The target is a DUF4265 domain-containing protein from Spongiibacteraceae, or possibly one domain of it.

Target sequence: MSSDDFSATETRIELLAGIHPSNRQPIFEQVLVTPTDTEDQYKLLKSPLFVRGVAAQDVVSLQKASRGRFDVVSRSGVLALRVFFKSPDPDLETQLSAEMEKLGGSLDIQSERALAYSIHFGVGFSSIEGLISQWIGDKQVQWNYGNVYDPKTGEPLNWWQDMLNA

The site spans several strands, their neighboring loops and some helical surface, and an 81-residue minibinder is modelled against it.

Starting design: DEEETLELALFFLPVFLDALAEGILSVSNPDPDPDSPPGAVSRFTSFDFIYSLAKNFLRSRRFRRRAPFRFYFRRRRRRRR

Modelled complex:
Amino acid sequence: MSSDDFSATETRIELLAGIHPSNRQPIFEQVLVTPTDTEDQYKLLKSPLFVRGVAAQDVVSLQKASRGRFDVVSRSGVLALRVFFKSPDPDLETQLSAEMEKLGGSLDIQSERALAYSIHFGVGFSSIEGLISQWIGDKQVQWNYGNVYDPKTGEPLNWWQDMLNA
Amino acid sequence: DEEETLELALFFLPVFLDALAEGILSVSNPDPDPDSPPGAVSRFTSFDFIYSLAKNFLRSRRFRRRAPFRFYFRRRRRRRR
């Protein structure tokens, strides 16, 4: 048995999803995590719907003076993939989730008009994007990766290249 | 680009409101201002935030049209349009 009981404990932390540009009001996403044996470091159990730059199984370190802000300590290789609908579409949700499971992915968060998936980058971006385009041929759906591009600059983060070069 | 951002912001408005109602998102008070009521968020305030999110979404979508992953995946080139 691990001496690290908090590893089995699920809890939620608030991560900053954005700041209102006019009144500076913060918007937080409630993210399911488990504590690590390092203070203020948490492993995400699910990929977020709105928070960018992080995915399930990544470890983050909370910034003490800045509520909800964090640094990524380690990356798992999981891609966060989010799908948004103009109108609820339970049939597409069911079909897309089944296809993601065939590729080893999982549905992490379900909202009325939004889905968050986790899927390992080793599946291949071409395969993932091919699957998405097969099921999403309608302009009523939008999707993006949550952790491929830098939230600040919009440039690729390229963490997957470092994992391959090891 | 501002018209596309506005259209996308309108797309995301109900997504955001659903996420608030479901407890996925929460809004906290801004940094202390003694004249501000605690926890208050208007729909107009929420729309300005969603407009900002739409801008960030478009930046992320635009970069999907580049080929940052070619050396370990089957090629699925994003061409500039």

The binder's first helix lies against target Phe50, Phe84 and Arg113, its short strand pairs with the target around Phe28, and its second helix runs from target His20 to Tyr149. A trailing loop reaches target Phe125 and Trp160. All structures and shifts in binding described here are computed, and none is measured. Each variant is compared with the template, the best design up to that point, which is initially the starting design.

The first variant is F16I + P30Y + R59K. Binder Phe16 rests on target Ile27, while Pro30 grazes target Gln25 and Arg59 grazes the target loop from Lys152 to Gly154. Computed binding stays about level. Ile16 leans on target Phe50 instead, apparently trading one hydrophobic contact for another, and the other two positions remain peripheral.

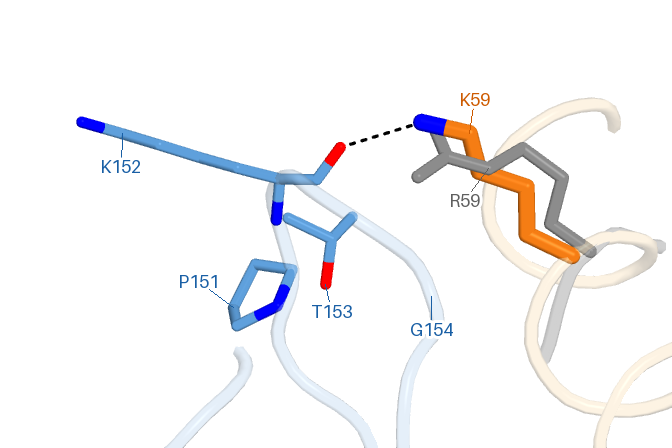
R59K beside target Pro151, Lys152, Thr153 and Gly154, with the old side chain in gray, the new one in orange and target residues in blue. Dashes in these pictures mark polar contacts in a single prediction; only those that persist from model to model count as bonds in the text.

In L53F + F63L, both changes fall in the second helix. Binder Leu53 has no steady partner, and Phe63 lies on target Tyr149 and Gly154, with a backbone hydrogen bond to Tyr149. The pair is predicted to be helpful and becomes the template. Leu63 keeps the contacts of its predecessor. Phe53 reaches target Phe50, as binder Phe16 and Ile24 now do, although Phe16 leaves target Ile27. A fuller hydrophobic cluster around Phe50 is a plausible explanation, but neither change is tested alone.

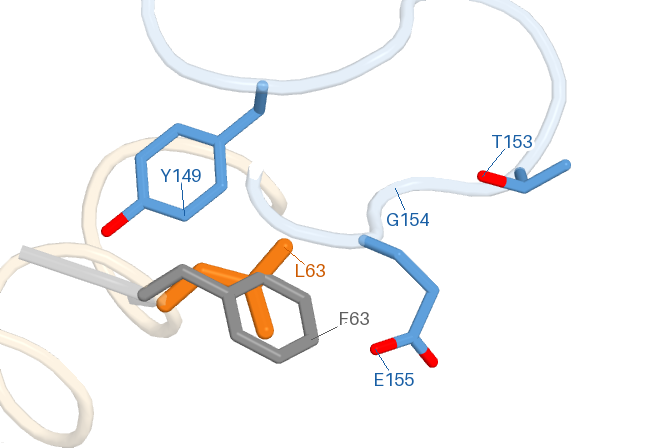
F63L with target Tyr149, Thr153, Gly154 and Glu155.

Next comes D48G + F49H + F73Y. Binder Asp48 sits against target His20 and Pro21, Phe49 covers target Gly18, His20 and Ile27, and Phe73 has no stable contact in this template. Computed binding goes up, and all three changes are carried forward. His49 packs against target Ile19, His20 and Ile27 and hydrogen-bonds to the backbone of Gln25. Tyr73 touches target Phe125 and bonds to its backbone, Gly48 makes little contact, and binder Phe16 regains target Ile27. Rings that both pack and offer a hydrogen bond may suit exposed backbone, though the gain belongs to the set.

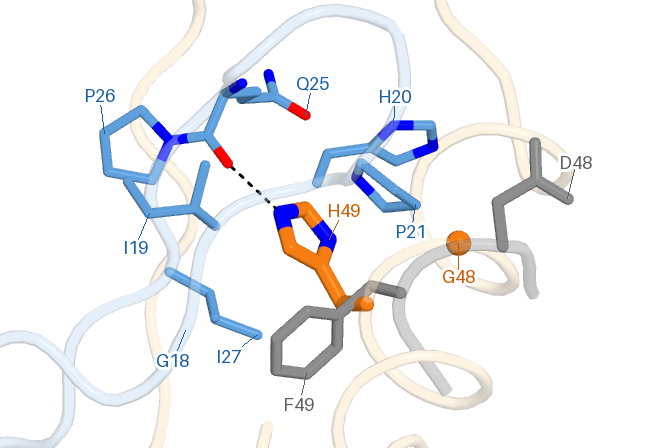
F49H and D48G with target Gly18, Ile19, His20, Pro21, Gln25 and Ile27.

S28A + T45D + R76L alters binder Ser28, which hydrogen-bonds to target Arg67, Thr45, which rests on target His20, and Arg76, which skims target Asn165. The calculation has no clear preference, so the template stands. Ala28 gives up the Arg67 bond but touches target Phe28 and pairs with the backbone of Pro26. Asp45 hydrogen-bonds to target His20, and Leu76 only grazes target Leu164. These small gains and losses may cancel.

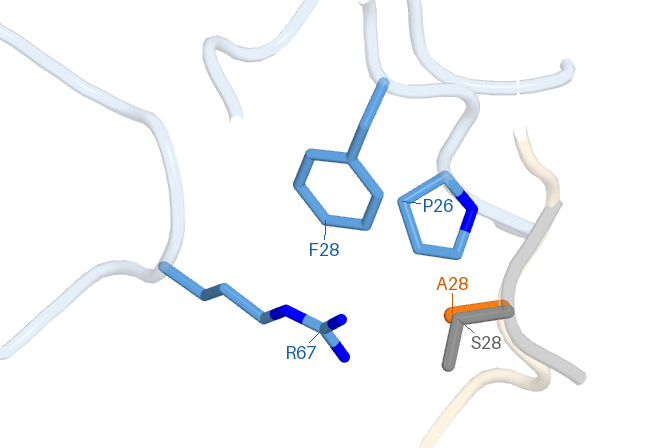
S28A with target Pro26, Phe28 and Arg67.

Binder Phe12 packs against target Phe84, and Asn56 against target Arg52. Replacing them, in F12I + N56E, is predicted to be harmless but brings no gain. Ile12 still meets Phe84, and Glu56 forms a salt bridge with Arg52 and touches target Pro151. Elsewhere, binder Arg64 and Tyr72 add hydrogen bonds while Arg59 loses one. A new salt bridge is evidently no guarantee of improvement, perhaps because charged groups must shed water to pair.

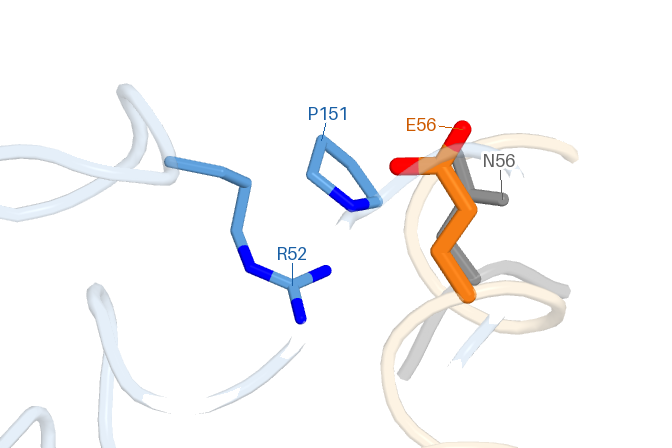
N56E with target Arg52 and Pro151.

S26T + S28A + T45D revisits binder Ser28 and Thr45, next to target Arg67 and His20, and adds Ser26, which pairs with the backbone of target Phe28 and hydrogen-bonds to Gln30. Computed binding is again essentially unchanged. Thr26 keeps both interactions and packs on Gln30, while Ala28 and Asp45 behave as before. Strand pairing uses main-chain atoms, which probably explains the tolerance for conservative side-chain swaps.

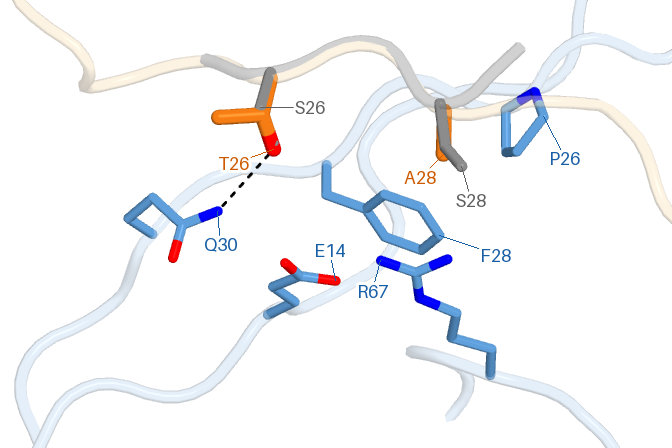
S26T and S28A with target Pro26, Phe28, Gln30 and Arg67.

In L20I + F71W, the outgoing binder residues are Leu20, which brushes target Ile27, and Phe71, which lies on target Pro156. The variant is expected to bind about as well as the template. Neither new side chain finds a steady partner, suggesting that the original contacts contribute little here.

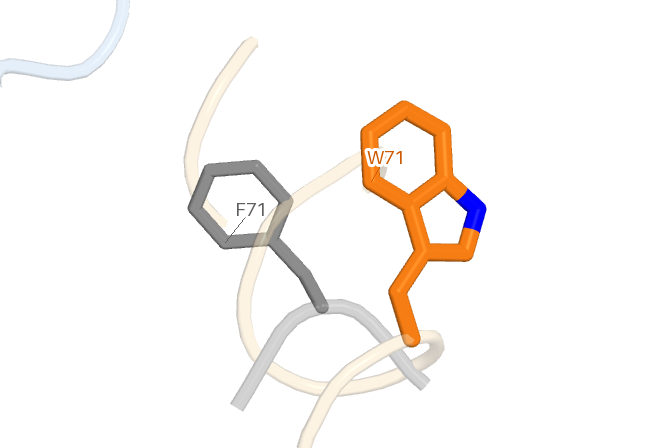
F71W, with the old binder laid onto the new pose and no target residue near enough to draw.

V15I + S26T + R76L combines a change at binder Val15, set against target Phe50 and Phe84, with those at Ser26, beside target Phe28 and Gln30, and Arg76, near target Asn165. Its predicted effect is neutral. Ile15 keeps both aromatic partners and reaches target Arg113, Thr26 packs on target Gln30, and Leu76 meets target Gln161 and Leu164. Binder Phe69 also settles on target Phe125. The contacts do not explain why this extra packing yields nothing.

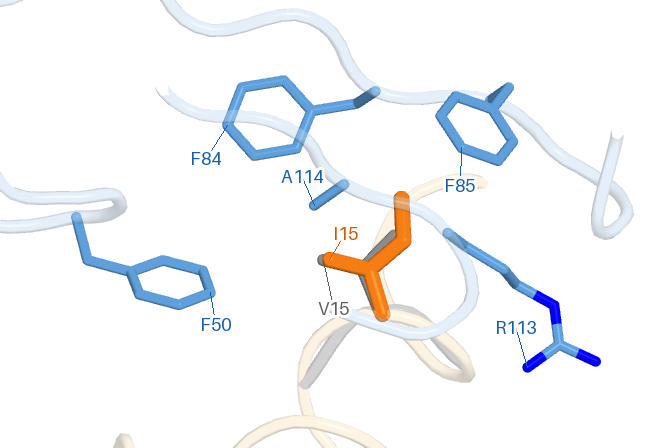
V15I with target Phe50, Phe84, Phe85 and Arg113.

The next variant is I24R + S28A + P68R. Binder Ile24 packs against target Glu29, Leu49 and Phe50 and pairs with the backbone of Gln30. Ser28 bonds to target Arg67, and Pro68 has no lasting contact. The changes are predicted to be harmless, and the template is retained. Arg24 keeps only the backbone pairing, Ala28 again meets target Pro26 and Phe28, and Arg68 has no partner. Binder Asp18 and Glu22 also lose contacts around target Ser111 and Glu112. These losses may be cheap because they separate like charges.

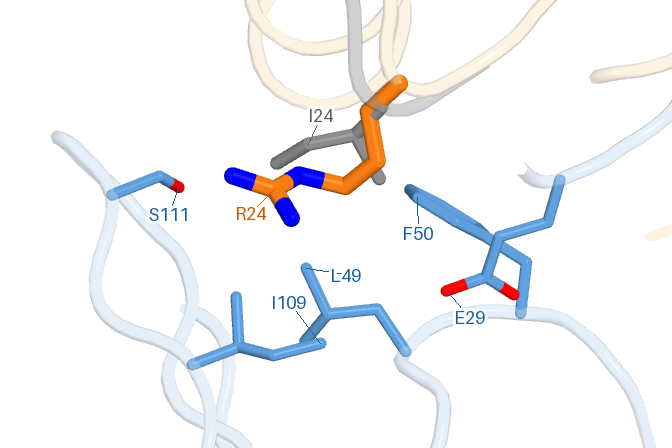
I24R with target Glu29, Leu49, Phe50, Ile109 and Ser111.

P30N + F44Y replaces binder Pro30, which rests on target Gln25, and Phe44, at the fringe of target His20. The calculation neither favors nor disfavors it. Asn30 and Tyr44 only graze those same partners, consistent with tolerant positions at the rim.

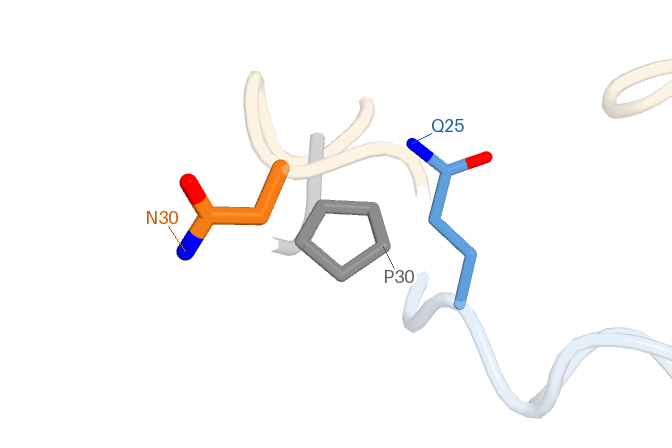
P30N beside target Gln25.

With F44I + Y73W, binder Phe44, marginally touching target His20, changes along with Tyr73, which packs and hydrogen-bonds at target Phe125. Computed binding holds roughly steady. Neither Ile44 nor Trp73 keeps a stable contact. The Tyr73 hydrogen bond therefore seems dispensable, which points tentatively to positions 48 and 49 for the earlier gain.

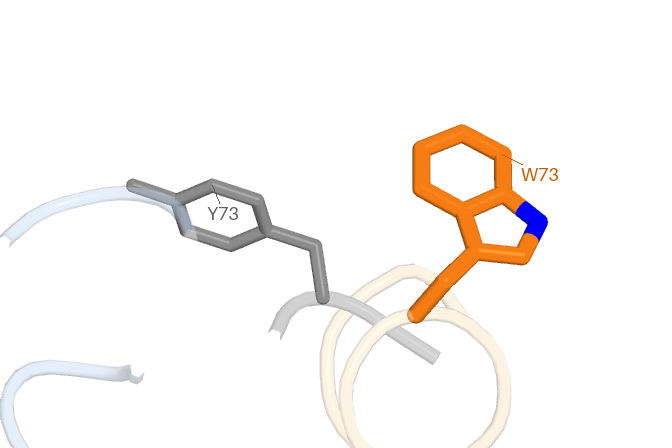
Y73W, with the old binder overlaid on the new pose and no target residue within drawing range.

F11D + R59K involves binder Phe11, which lies among target Phe84, Phe85, Lys86, Gln140, Val141 and Gln142, and Arg59, which bonds to the backbone of target Thr153. This variant is expected to be a weaker binder and is set aside. Asp11 retains only Lys86, through a salt bridge, and Lys59 has no steady partner. The pose shifts, bringing binder Phe12 onto target Gln142. Since R59K appeared earlier without a net penalty, F11D is the likelier cause: a short, charged side chain cannot cover the surface that the ring did.

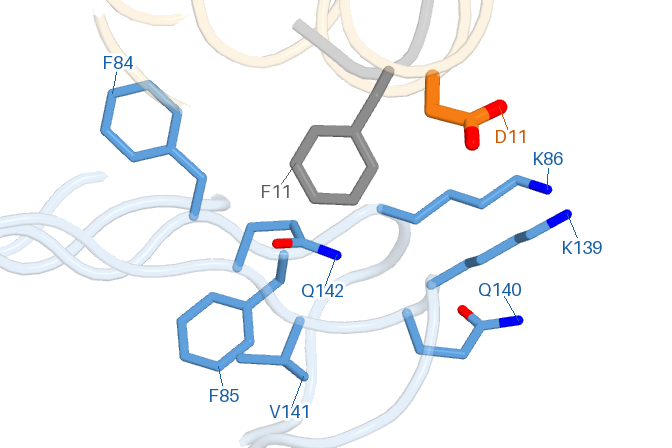
F11D with target Phe84, Phe85, Lys86, Gln140, Val141 and Gln142.

I24R + S26T + R77F changes binder Ile24, against target Glu29, Leu49 and Phe50, Ser26, against target Phe28 and Gln30, and the unengaged Arg77. No appreciable shift in binding is predicted. Arg24 exchanges its packing for target Ile109, Thr26 lacks the bond to target Gln30, and Phe77 stays free. Binder Asp18 and Glu22 again loosen from target Ser111 and Glu112. Backbone pairing survives at both 24 and 26 and may be what matters there.

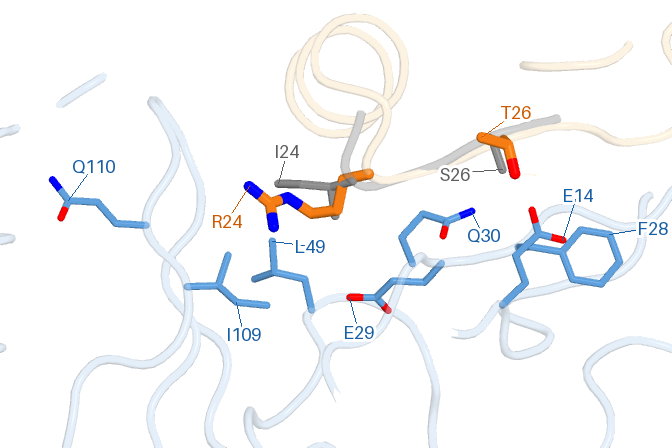
I24R and S26T with target Phe28, Glu29, Gln30, Leu49 and Ile109.

In R65E + P68R + R77F, none of the original binder residues contacts the target consistently. Computed binding remains about the same. Arg68 forms a salt bridge with target Glu129, while Glu65 and Phe77 remain unengaged. An ion pair from a presumably mobile loop seems to add little.

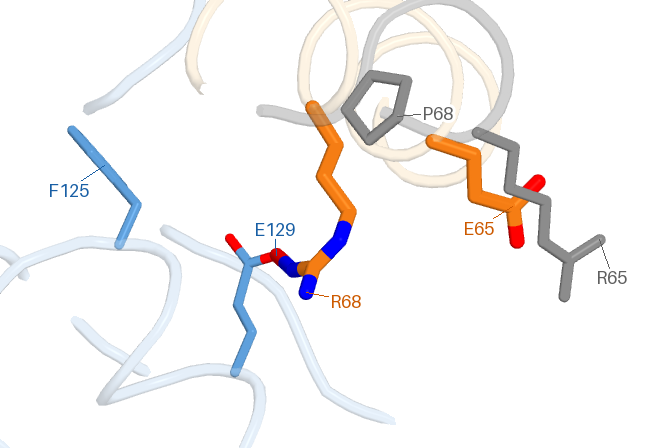
P68R and R65E with target Phe125 and Glu129.

R61S + L63K + R64Y lies at the end of the second helix. Binder Arg61 hydrogen-bonds to target Gln142, Leu63 packs on target Tyr149 and Gly154, and Arg64 lies against target Trp143. The calculation strongly disfavors this variant, and it is dropped. Ser61 only skims target Trp143 and Asn144, Lys63 has no stable contact, and Tyr64 rests on target Tyr149. The pose moves: despite some new contacts, binder Leu8, Phe16 and Phe53 leave target Gln142, Ile27 and Phe50, respectively. This helix end probably holds the wider interface in register, although the individual changes cannot be separated.

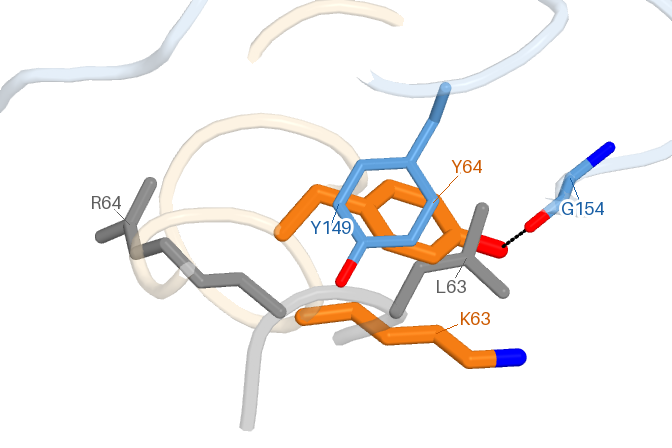
R64Y and L63K with target Tyr149 and Gly154, the old binder laid onto the new pose.

I24R + S26T + S60D returns to binder Ile24, packed on target Glu29, Leu49 and Phe50, and Ser26, paired with target Phe28, and adds Ser60, which touches target Tyr149. It is expected to be a stronger binder and becomes the template. Arg24 and Thr26 keep only their backbone pairing, and the contacts near target Ser111 and Glu112 thin out as before. Asp60 stays on Tyr149 and forms a salt bridge with target Arg52, while binder Phe69 gains target Phe125, Val148 and Tyr149. Because I24R + S26T gave no gain alongside R77F, S60D is the probable source. Glu56 also reached Arg52 without net benefit, so placement of the charge, or the accompanying loop packing, may matter more than the salt bridge alone.

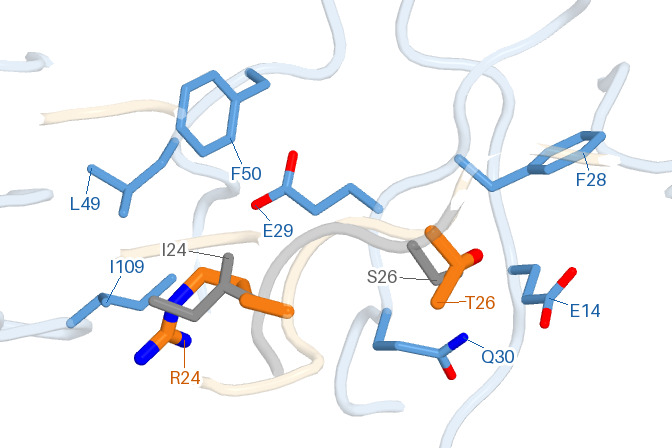
I24R and S26T with target Phe28, Glu29, Gln30, Leu49 and Phe50.

The best design overall thus carries I24R + S26T + D48G + F49H + L53F + S60D + F63L + F73Y. It is expected to be a much stronger binder than the starting design, and its interface is modelled with confidence.

Final design: DEEETLELALFFLPVFLDALAEGRLTVSNPDPDPDSPPGAVSRFTSFGHIYSFAKNFLRDRRLRRRAPFRFYYRRRRRRRR

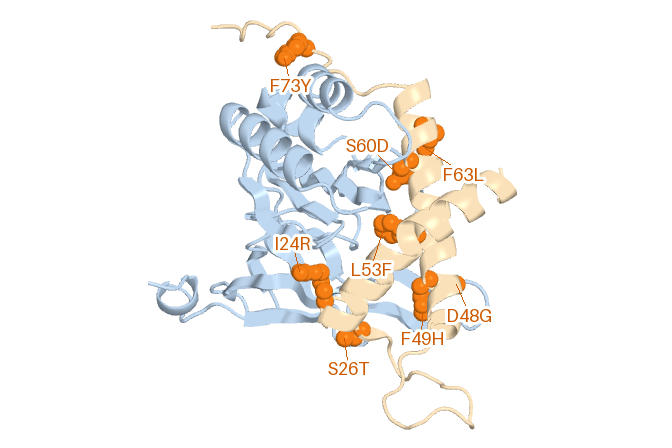
The whole final complex, with the target in pale blue, the binder in pale orange and side chains that differ from the start as orange spheres.

For this target, the predictions favor hydrophobic coverage of Phe50 and Phe84, supplied by an aromatic ring at binder position 11 and nonpolar side chains at 12, 15, 16 and 53, with Phe in the best design at 53 and 57. Binder positions 24 to 28 pair with the target's strand through the backbone and accept some side-chain variety. Near target His20 and Gln25, the favored combination is Gly48 with His49, a ring that can hydrogen-bond. On the second helix, the calculation favors an acidic residue at 60 facing target Arg52, arginines at 61 and 64 against target Gln142 and Trp143, and a hydrophobic residue at 63 on target Tyr149. It argues against putting aspartate at binder position 11 or replacing 61, 63 and 64 together, and offers little reward for extra rim contacts or salt bridges from the trailing loop.